Nanobody mutations against a phenylacetic acid degradation protein

This site asks a binder to cover small nonpolar side chains that lie among charged ones. Its strands and loops present valines, threonines, a glycine and a phenylalanine, interspersed with lysines and acidic residues, so any group that reaches the nonpolar surface has charges of both signs nearby. The target is a phenylacetic acid degradation protein from Bacteroidota, and the binder is a nanobody (VHH).

Target sequence: MEDRLKRLEQILKKDRFANHNEIRLVSVGIGTAVAEMPVSEKHLNGVNIIQGGALFTLADFAFAAASNSHGRIAVATQANITFFKGISSGKLTAVAKELNSGKTLSHYSVDIVDEKGVKIAYFTGAAFLKGEY

Starting nanobody: DVQLVESGGGSVQAGGSLRLSCAASGRTSSIFVMAWFRQAPGKEREFVVAIIREVGYASYADSVKGRFTISVDNAKDTVYLQMNSLKPEDTAVYYCAAGDDDDGYDEEDFYWGLGTQVTVSS

Predicted starting complex, target first:
């Protein structure tokens, strides 16, 4: 069993910024992660649709979970997000997947979807792999 | 590019069970999500459940939570919907839908099956 995955889960549950945004870790596996975030008033911009930063925070959280899942410290070096659709309510799910992992660099994608699986945003991230934690 | 074929519909008494299947064919490797929707006569189509197939994460409509269970067989590109404790209100045509990496930005852009009838009698 992956004792380090359980340790990673405990560290991620202490993320204060994620907790303020009500982001929850659903699962983490080797190179994968699922997180979710309800959309409430505090996540909305001035025209009452989800703020891009809230989407980025959710995606970045799932990316951090997935990229750190190999037992090595992963430090983000690049991130990009594309916004497809605005929403004002419901629950969002972020699904992080490993695209590749070399000796020093790794790459991940994160799909953010609504409850029906409709794509809301797409995130890509690169992480530099350091020593074990 | 993706075809979806539903099966397993039929008639049951209230409290009974049915298992629906949806087999995907064609360009199935690009499918990100598979879902079930339903439409009763004279009503708008409603969401039932979706599953993100690679990770097995499912999201259910409140009206079916605890009674319906979705599962996926990725080797066969098939999803199943186990429907237990059926109620007359569950009577509808059940449609399978799939969203892929290129087309999943609105549910109307999903691929859709032709549907299978489920009838639950009192």
């Amino acid at each position: 069993m992956e004792d380090r995955l359980k340790r990673l889960e405990q560290i991620l549950k202490k993320d204060r910024f994620a907790n303020h945004n009500e982001i929850r870790l659903v699962s983490v596996g080797i190179g994968t992660a699922v997180a979710e975030m309800p959309v409430s008033e505090k996540h909305l911009n001035g025209v009452n649709i989800i703020q891009g930063g809230a989407l980025f925070t959710l995606a970045d959280f799932a990316f951090a979970a997935a990229s750190n899942s190999h037992g090595r410290i992963a430090v983000a070096t690049q991130a990009n997000i594309t916004f497809f659709k605005g929403i004002s309510s419901g629950k969002l799910t972020a699904v992080a997947k490993e695209l590749n992992s070399g000796k020093t660099l790794s790459h991940y994608s994160v799909d953010i979807v609504d409850e029906k699986g409709v794509k809301i945003a797409y995130f890509t991230g690169a992480a530099f792999l350091k020593g074990e934690y | 590019d993706v075809q979806l074929v539903e099966s397993g519909g039929g008639s049951v008494q209230a409290g009974g069970s049915l298992r629906l299947s949806c087999a995907a064919s064609g360009r199935t490797s690009s499918i990100f999500v598979m879902a079930w929707f339903r439409q009763a006569p004279g009503k708008e189509r409603e969401f039932v459940v979706a599953i993100i197939r690679e990770v097995g994460y499912a999201s259910y409509a409140d009206s079916v939570k605890g009674r319906f269970t979705i599962s996926v067989d990725n080797a066969k590109d098939t999803v199943y919907l186990q429907m237990n404790s059926l109620k007359p209100e569950d009577t509808a045509v059940y449609y399978c839908a799939a969203g892929d990496d290129d087309d999943g930005y609105d549910e109307e852009d999903f691929y859709w099956g032709l549907g299978t009838q489920v009838t639950v009698s009192s």

Every structure and outcome here is computed, and nothing is measured in the lab. Numbering runs sequentially along each chain and follows no antibody scheme.

In the starting model, the binder's CDR2 lies across the target's strands, with F32 of CDR1 alongside. Binder framework residues F37 and F47 meet the target loop around K116, and CDR3 reaches target F84, K85, K116, V118 and K119. Each step mutates the running best, initially the starting nanobody, and is compared with it.

Step 1. The F110E variant, modelled in complex with the target, is seemingly a far weaker binder. F110 in CDR3 rests against target V118, whereas the glutamate finds no lasting partner. Binder V33, F37 and G104 also lose their contacts with target G117, K116 and K119, respectively. A carboxylate is poor cover for a valine, and removing the ring probably loosens the hold on this whole loop. The mutation is dropped.

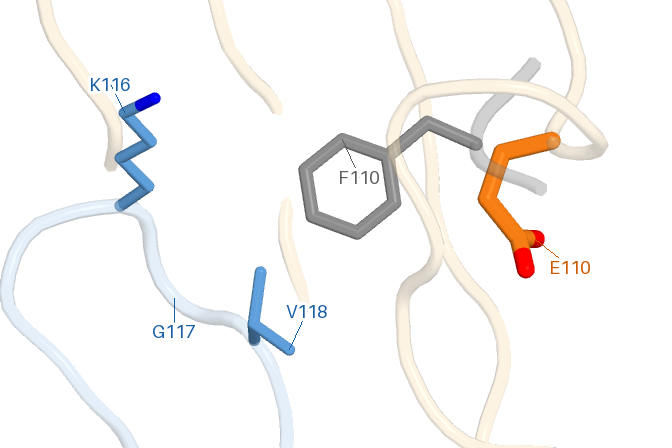
F110E beside target K116, G117 and V118, with the old side chain in gray, the new one in orange and target residues in blue. The close-ups each come from a single predicted structure, whose polar contacts are dashed; a bond that most other predictions lack is treated as absent in the text.

Step 2. With E54Q, the binder is expected to bind about as tightly. E54 in CDR2 lies against target K97 and forms a salt bridge with it, while the neutral glutamine only grazes that lysine. The charge pair appears to contribute little, as is common where water competes for both partners. The running best keeps E54.

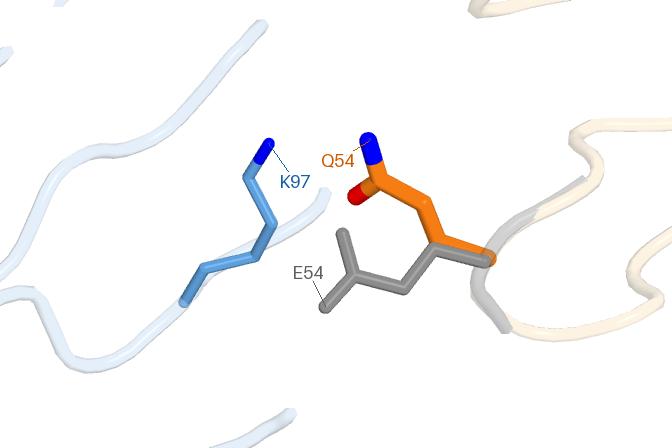
E54Q beside target K97.

Step 3. With V33E and Y105I together, predicted engagement with the target likely fades sharply. Beforehand, V33 in CDR1 touches target G117, and Y105 in CDR3 lies against target F84 and K119. The variant cannot be placed reliably on the target, so there are no new contacts to interpret. Burying a charge or losing an aromatic ring could each be costly, but this step cannot separate them. Neither mutation is kept.

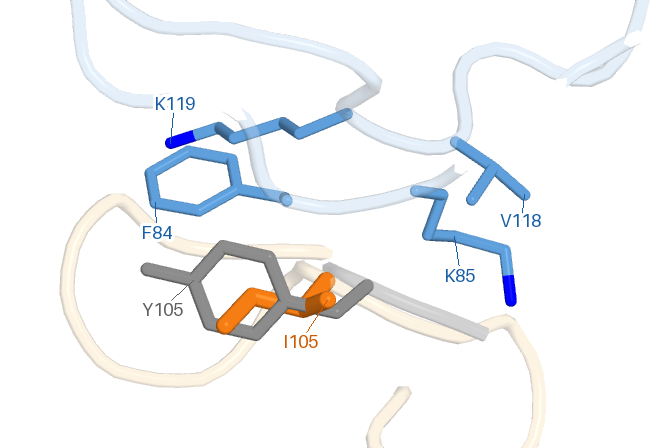
Y105I with target F84, K85, V118 and K119.

Step 4. Modelled with the target, the F32V variant appears to be a much weaker binder. F32 in CDR1 covers target D111 and V113 on a strand, and with valine there the model settles on no trustworthy arrangement. Valine is also nonpolar, so the position seems to need the reach or flat face of the ring. F32 stays.

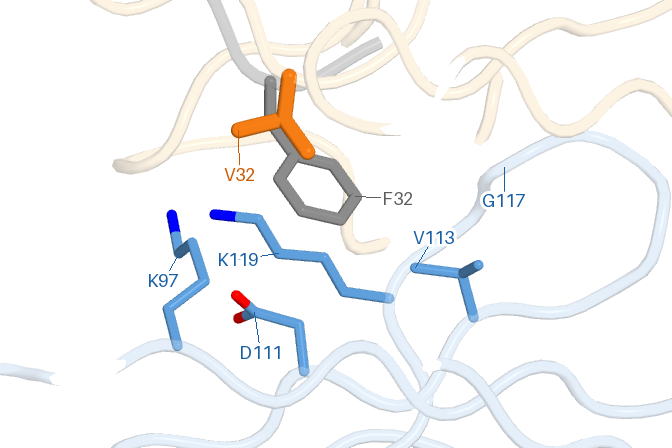
F32V with target K97, D111, V113, G117 and K119.

Step 5. With F110W, the binder is expected to bind more tightly. The phenylalanine contacts target V118, and the larger indole keeps that contact while extending over G117. Glycine leaves its backbone accessible, which plausibly suits a broad, flat ring. Elsewhere, binder Y57 settles against target E36, while binder V33 loses its contact with G117 and binder D106 its salt bridge to K85. F110W joins the running best.

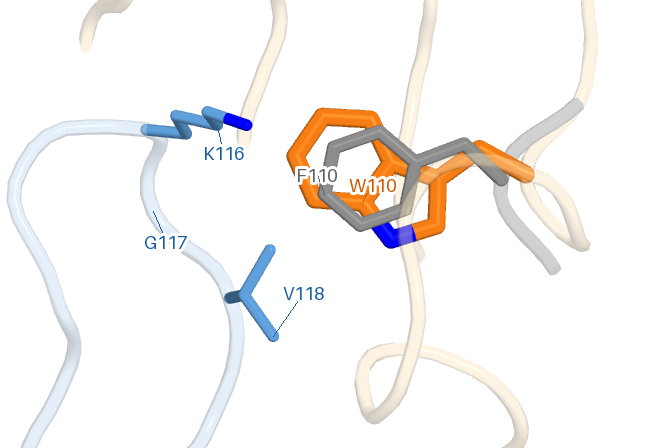
F110W with target K116, G117 and V118.

Step 6. The W110N variant's modelled engagement likely falls away steeply. Where tryptophan covers target G117 and V118, asparagine makes no persistent contact, and binder F47 also comes off target E115. The salt bridge from binder D106 to target K85 returns without making up the loss. Since a neutral polar residue fares badly here, as glutamate does, the likely need is for a large nonpolar surface. W110 stays.

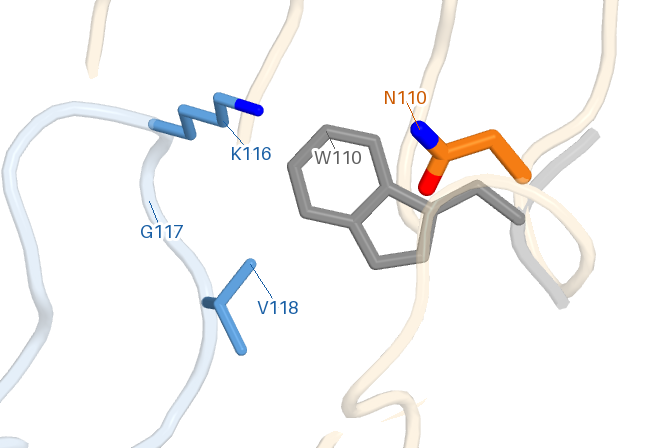
W110N with target K116, G117 and V118.

Step 7. The G104Y variant, modelled in the complex, is seemingly a stronger binder. G104 in CDR3 forms a backbone-to-backbone hydrogen bond with target K119. Tyrosine gives up that bond and lies against target F84 and K119, where an aromatic ring and a long lysine chain offer surfaces that probably explain the gain. Its neighbour Y105 loses contact with F84 and a backbone hydrogen bond to target K85. Binder D106 regains its salt bridge to K85, and binder D101 comes close to the like charge of target D111. G104Y is carried forward.

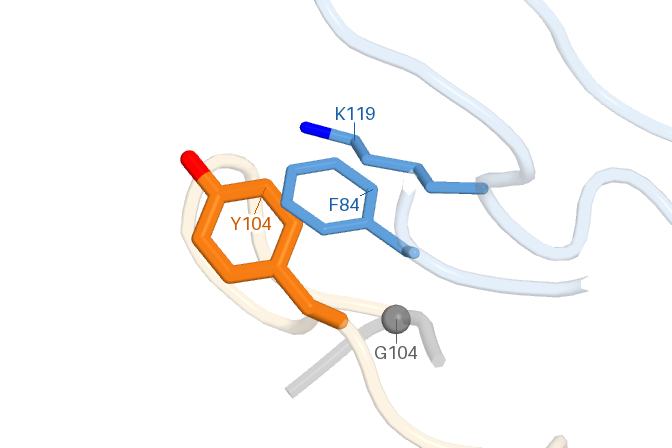
G104Y with target F84 and K119.

Step 8. With E54D, binding is expected to be about as tight as before. The shorter aspartate preserves both the contact and the salt bridge with target K97. Together with step 2, this suggests that position 54 tolerates modest changes in length or charge. The running best is unchanged.

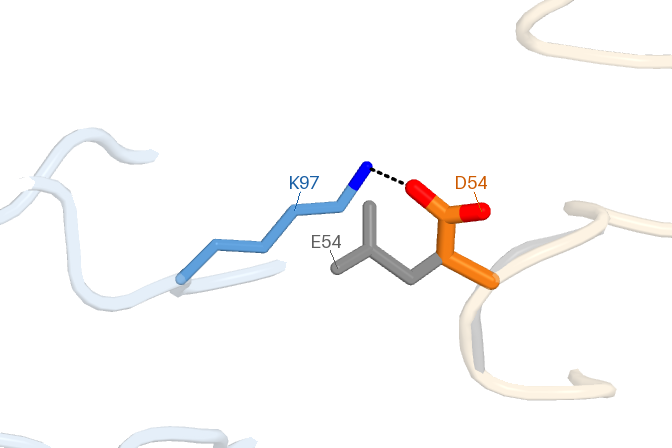
E54D beside target K97.

Step 9. With S59R and Y105E, computed engagement likely fades. S59 in CDR2 touches target E115 and hydrogen-bonds to its backbone. Arginine trades that bond for a salt bridge with E115, but brings its positive charge close to target K91. In CDR3, Y105 only brushes target V118, and glutamate there only brushes K85 and V118. Binder A50 also loses contact with target K116, and binder Y57 its hydrogen bond to target T93. Either mutation could be responsible, and both are dropped.

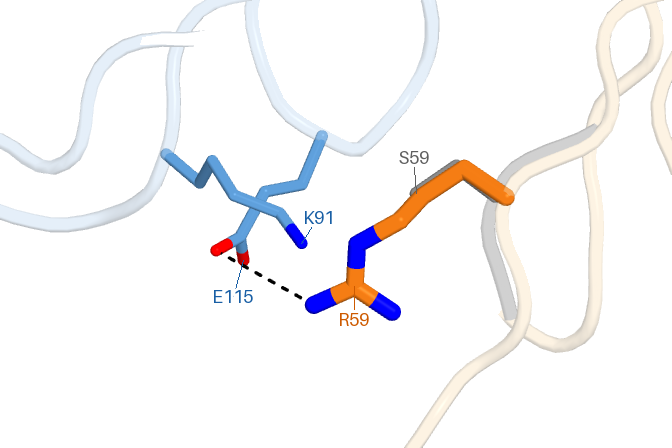
S59R with target K91 and E115.

Step 10. The variant carrying V55T and Y57W is seemingly a weaker binder in the model. In CDR2, V55 contacts target V34 and V95, and the more polar threonine retains only V95. Y57 lies over target V26, V34, E36 and T93, with hydrogen bonds to E36 and T93. Tryptophan loses those bonds and shifts to cover V34, T93, V95 and V113. Binder I52 gains target V113, while binder A50 loses K116. The new packing may not repay the lost polar contacts, though the two mutations are not separated. Neither is kept.

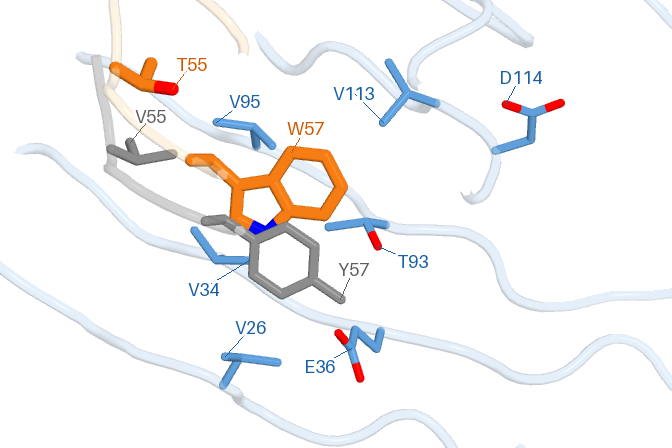
Y57W and V55T with target residues including V26, V34, E36, T93, V95 and V113.

Step 11. With G56A, the binder is expected to hold on about as tightly. Neither glycine nor alanine at this CDR2 position keeps any contact with the target. The added methyl group seems to be accommodated without contributing anything, and the running best retains G56.

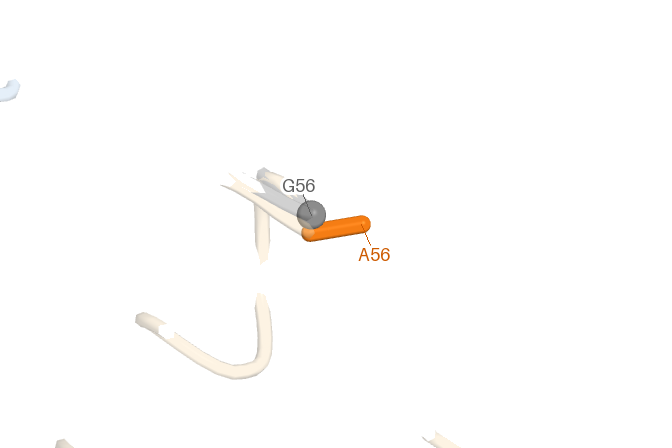
G56A, with no target residue near enough to be drawn.

Step 12. With Y57L and S59D, predicted engagement likely weakens greatly. Leucine only skims target V34, E36 and T93, where tyrosine supplies close packing and hydrogen bonds. Aspartate at 59 stays against target E115 and forms a salt bridge with K91, but lacks serine's bond to the E115 backbone. Binder F47, V55 and Y104 lose contact with target E115, V95 and K119, respectively. Loss of the tyrosine is a plausible cause, although this pair does not isolate it. Both mutations are discarded.

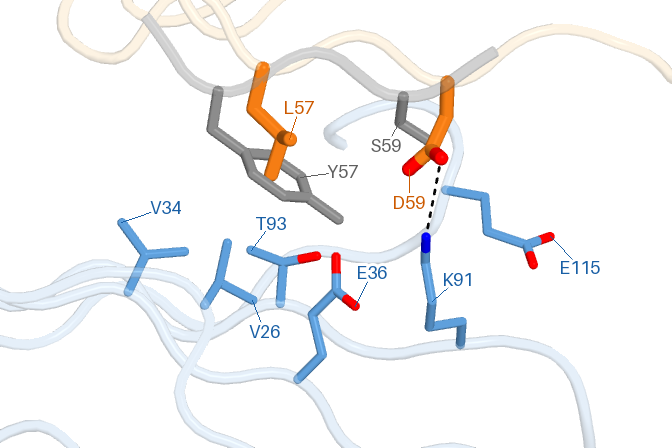
Y57L and S59D with target V26, V34, E36, K91, T93 and E115.

Step 13. The Y57E variant, modelled with the target, is seemingly a far weaker binder. The tyrosine's packing across the strands and its hydrogen bonds disappear, leaving a carboxylate near the like charge of target E36. Binder F47 also loses target E115. This single mutation shows that position 57 matters in its own right, probably through both lost coverage and added repulsion. Y57 stays.

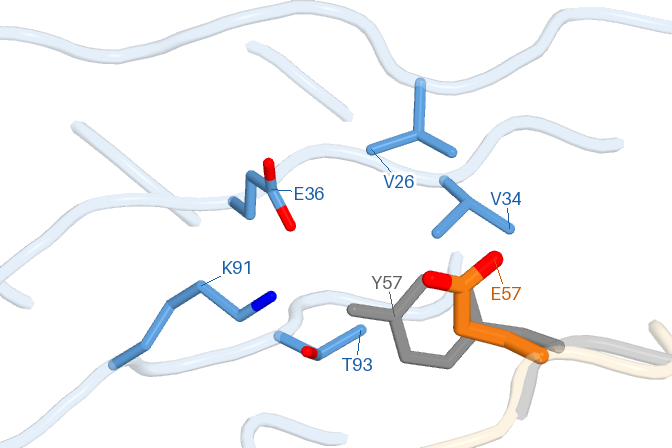
Y57E with target V26, V34, E36, K91 and T93.

Step 14. With V33T, the binder is expected to bind less tightly. In the running best, V33 makes only glancing contact with target K116 and G117. Threonine sits against G117 and hydrogen-bonds to its backbone, so the contacts alone do not explain the decline. One possibility is that stripping water from the hydroxyl costs more than the new bond returns. V33 is retained.

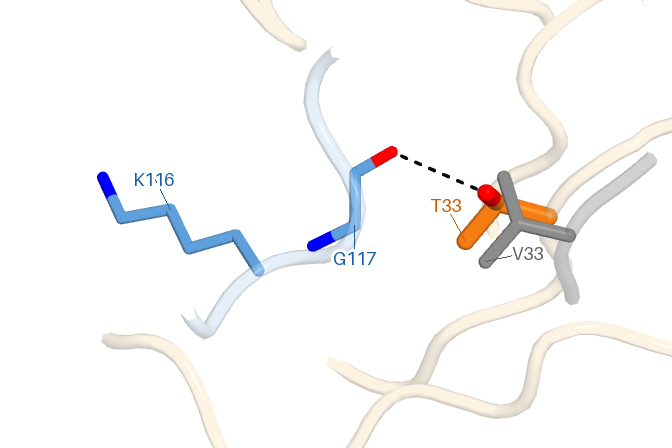
V33T with target K116 and G117.

Step 15. The D102Q variant's predicted engagement likely remains steady. Aspartate and glutamine at this CDR3 position both lie at the fringe of target K119. The negative charge apparently gains little from such a marginal approach to the lysine. The mutation is not carried forward.

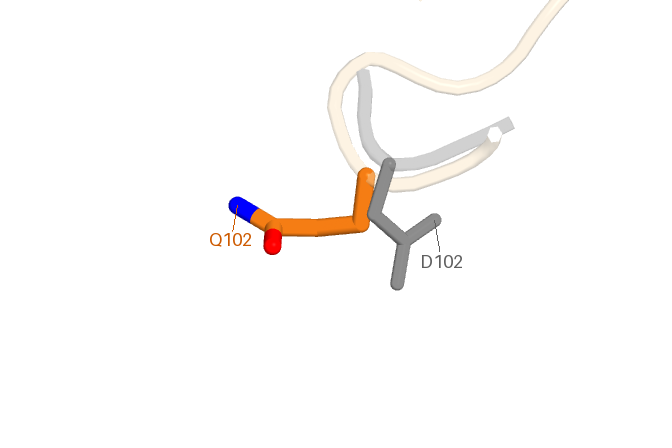
D102Q, with no target residue near enough to be drawn.

Step 16. The variant with Y104N and E107N appears, as modelled, to be a weaker binder. Asparagine at 104 leaves target F84 but stays against K119, and it hydrogen-bonds to the backbones of G117 and K119. Asparagine at 107 loses glutamate's packing and salt bridge with target K116, and hardly reaches K116 or V118. Binder Y105 recovers F84 and its backbone bond to target K85, while binder F37 loses K116 and binder D106 loses K85. The added hydrogen bonds seem not to offset the loss of the ring, the charge or both. Neither mutation is kept.

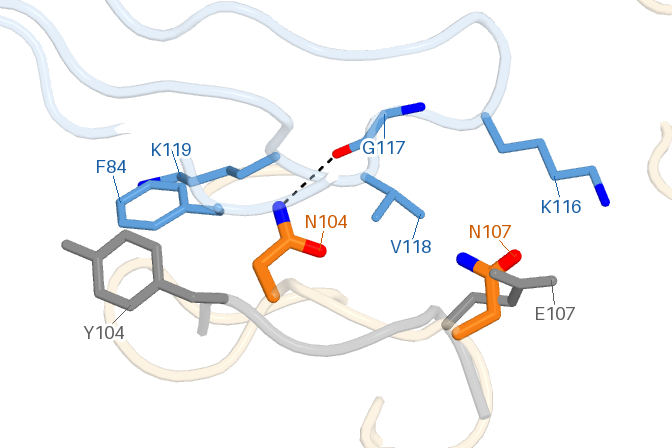
Y104N and E107N with target F84, K116, G117, V118 and K119.

Step 17. With A50Y and D106S, the binder is expected to bind more tightly. A50 in CDR2 touches only target K116, whereas tyrosine spans V113, E115, K116 and G117. Serine at 106 in CDR3 gives up the salt bridge to target K85 and just grazes V118. Binder V55 gains target T32, and binder Y57 and S59 both hydrogen-bond to target K91. In exchange, binder F37 leaves K116, F47 leaves E115, and S59 loses its bond to the E115 backbone. Filling space beside the target loop is a plausible source of the gain, but D106S may contribute. Both mutations enter the running best.

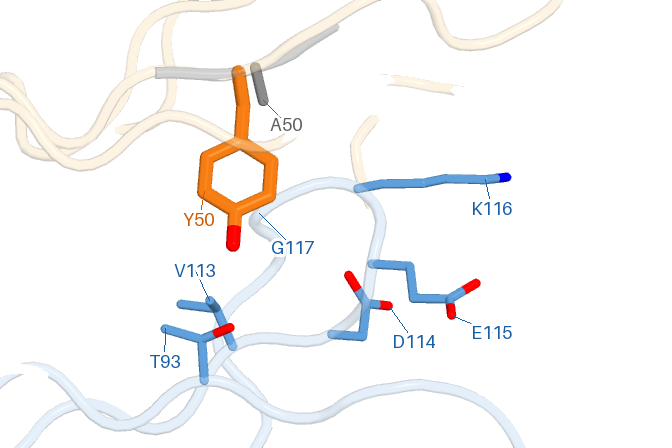
A50Y with target T93, V113, D114, E115, K116 and G117.

Step 18. The Y50N variant's computed engagement likely fades. Asparagine replaces the ring's broad contact with hydrogen bonds to the backbones of target E115 and K116. Binder E107 gains packing against K116, but binder Y57 loses its bonds to target K91 and T93, and S59 its bond to K91. The ring's bulk seems more useful here than these backbone bonds, and it may help position the rest of CDR2. Y50 stays.

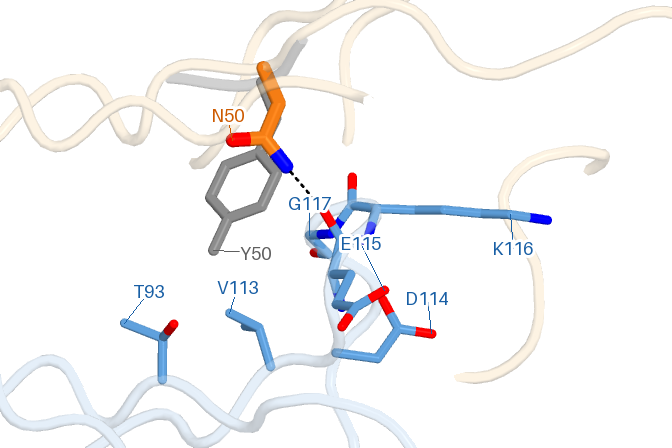
Y50N with target T93, V113, D114, E115, K116 and G117.

The best design overall comes from step 17 and carries A50Y, G104Y, D106S and F110W. It is predicted to bind far better than the starting nanobody, and its interface is modelled with confidence.

Final nanobody: DVQLVESGGGSVQAGGSLRLSCAASGRTSSIFVMAWFRQAPGKEREFVVYIIREVGYASYADSVKGRFTISVDNAKDTVYLQMNSLKPEDTAVYYCAAGDDDDYYSEEDWYWGLGTQVTVSS

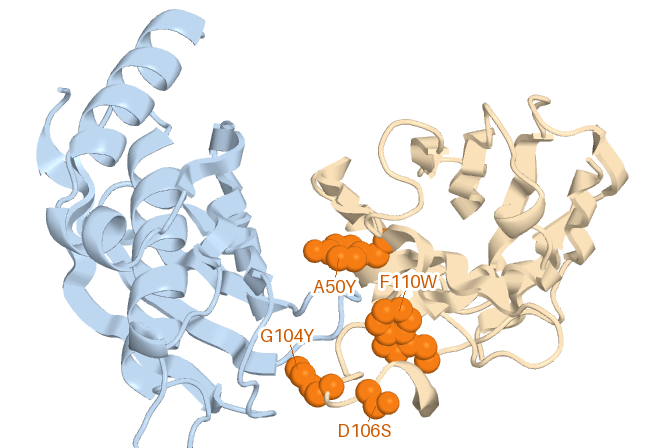
The whole final complex, with the target in pale blue, the binder in pale orange and side chains that differ from the start as orange spheres.

Against this target, the predictions favor aromatic side chains spread over the strands and the adjoining loops. Binder F32 covers target D111, V113 and K119, binder W110 covers G117 and V118, and binder Y104 lies against F84 and K119. Binder Y50 spans target V113 and the loop from E115 to G117. Position 57 favors tyrosine, which combines packing on target V26 and V34 with hydrogen bonds to E36, K91 and T93. Valine is preferred to threonine at binder position 33. Keeping binder V55, S59, Y105 and E107 is also consistent with the predictions, although they are changed only in paired mutations. Positions 54, 56 and 102 tolerate the conservative changes tried.

The predictions disfavor replacing the interface rings with smaller or charged side chains, especially an acid next to target E36. They also give little reason to trade packing for a new hydrogen bond or salt bridge, since several variants gain such bonds and are still expected to bind less tightly.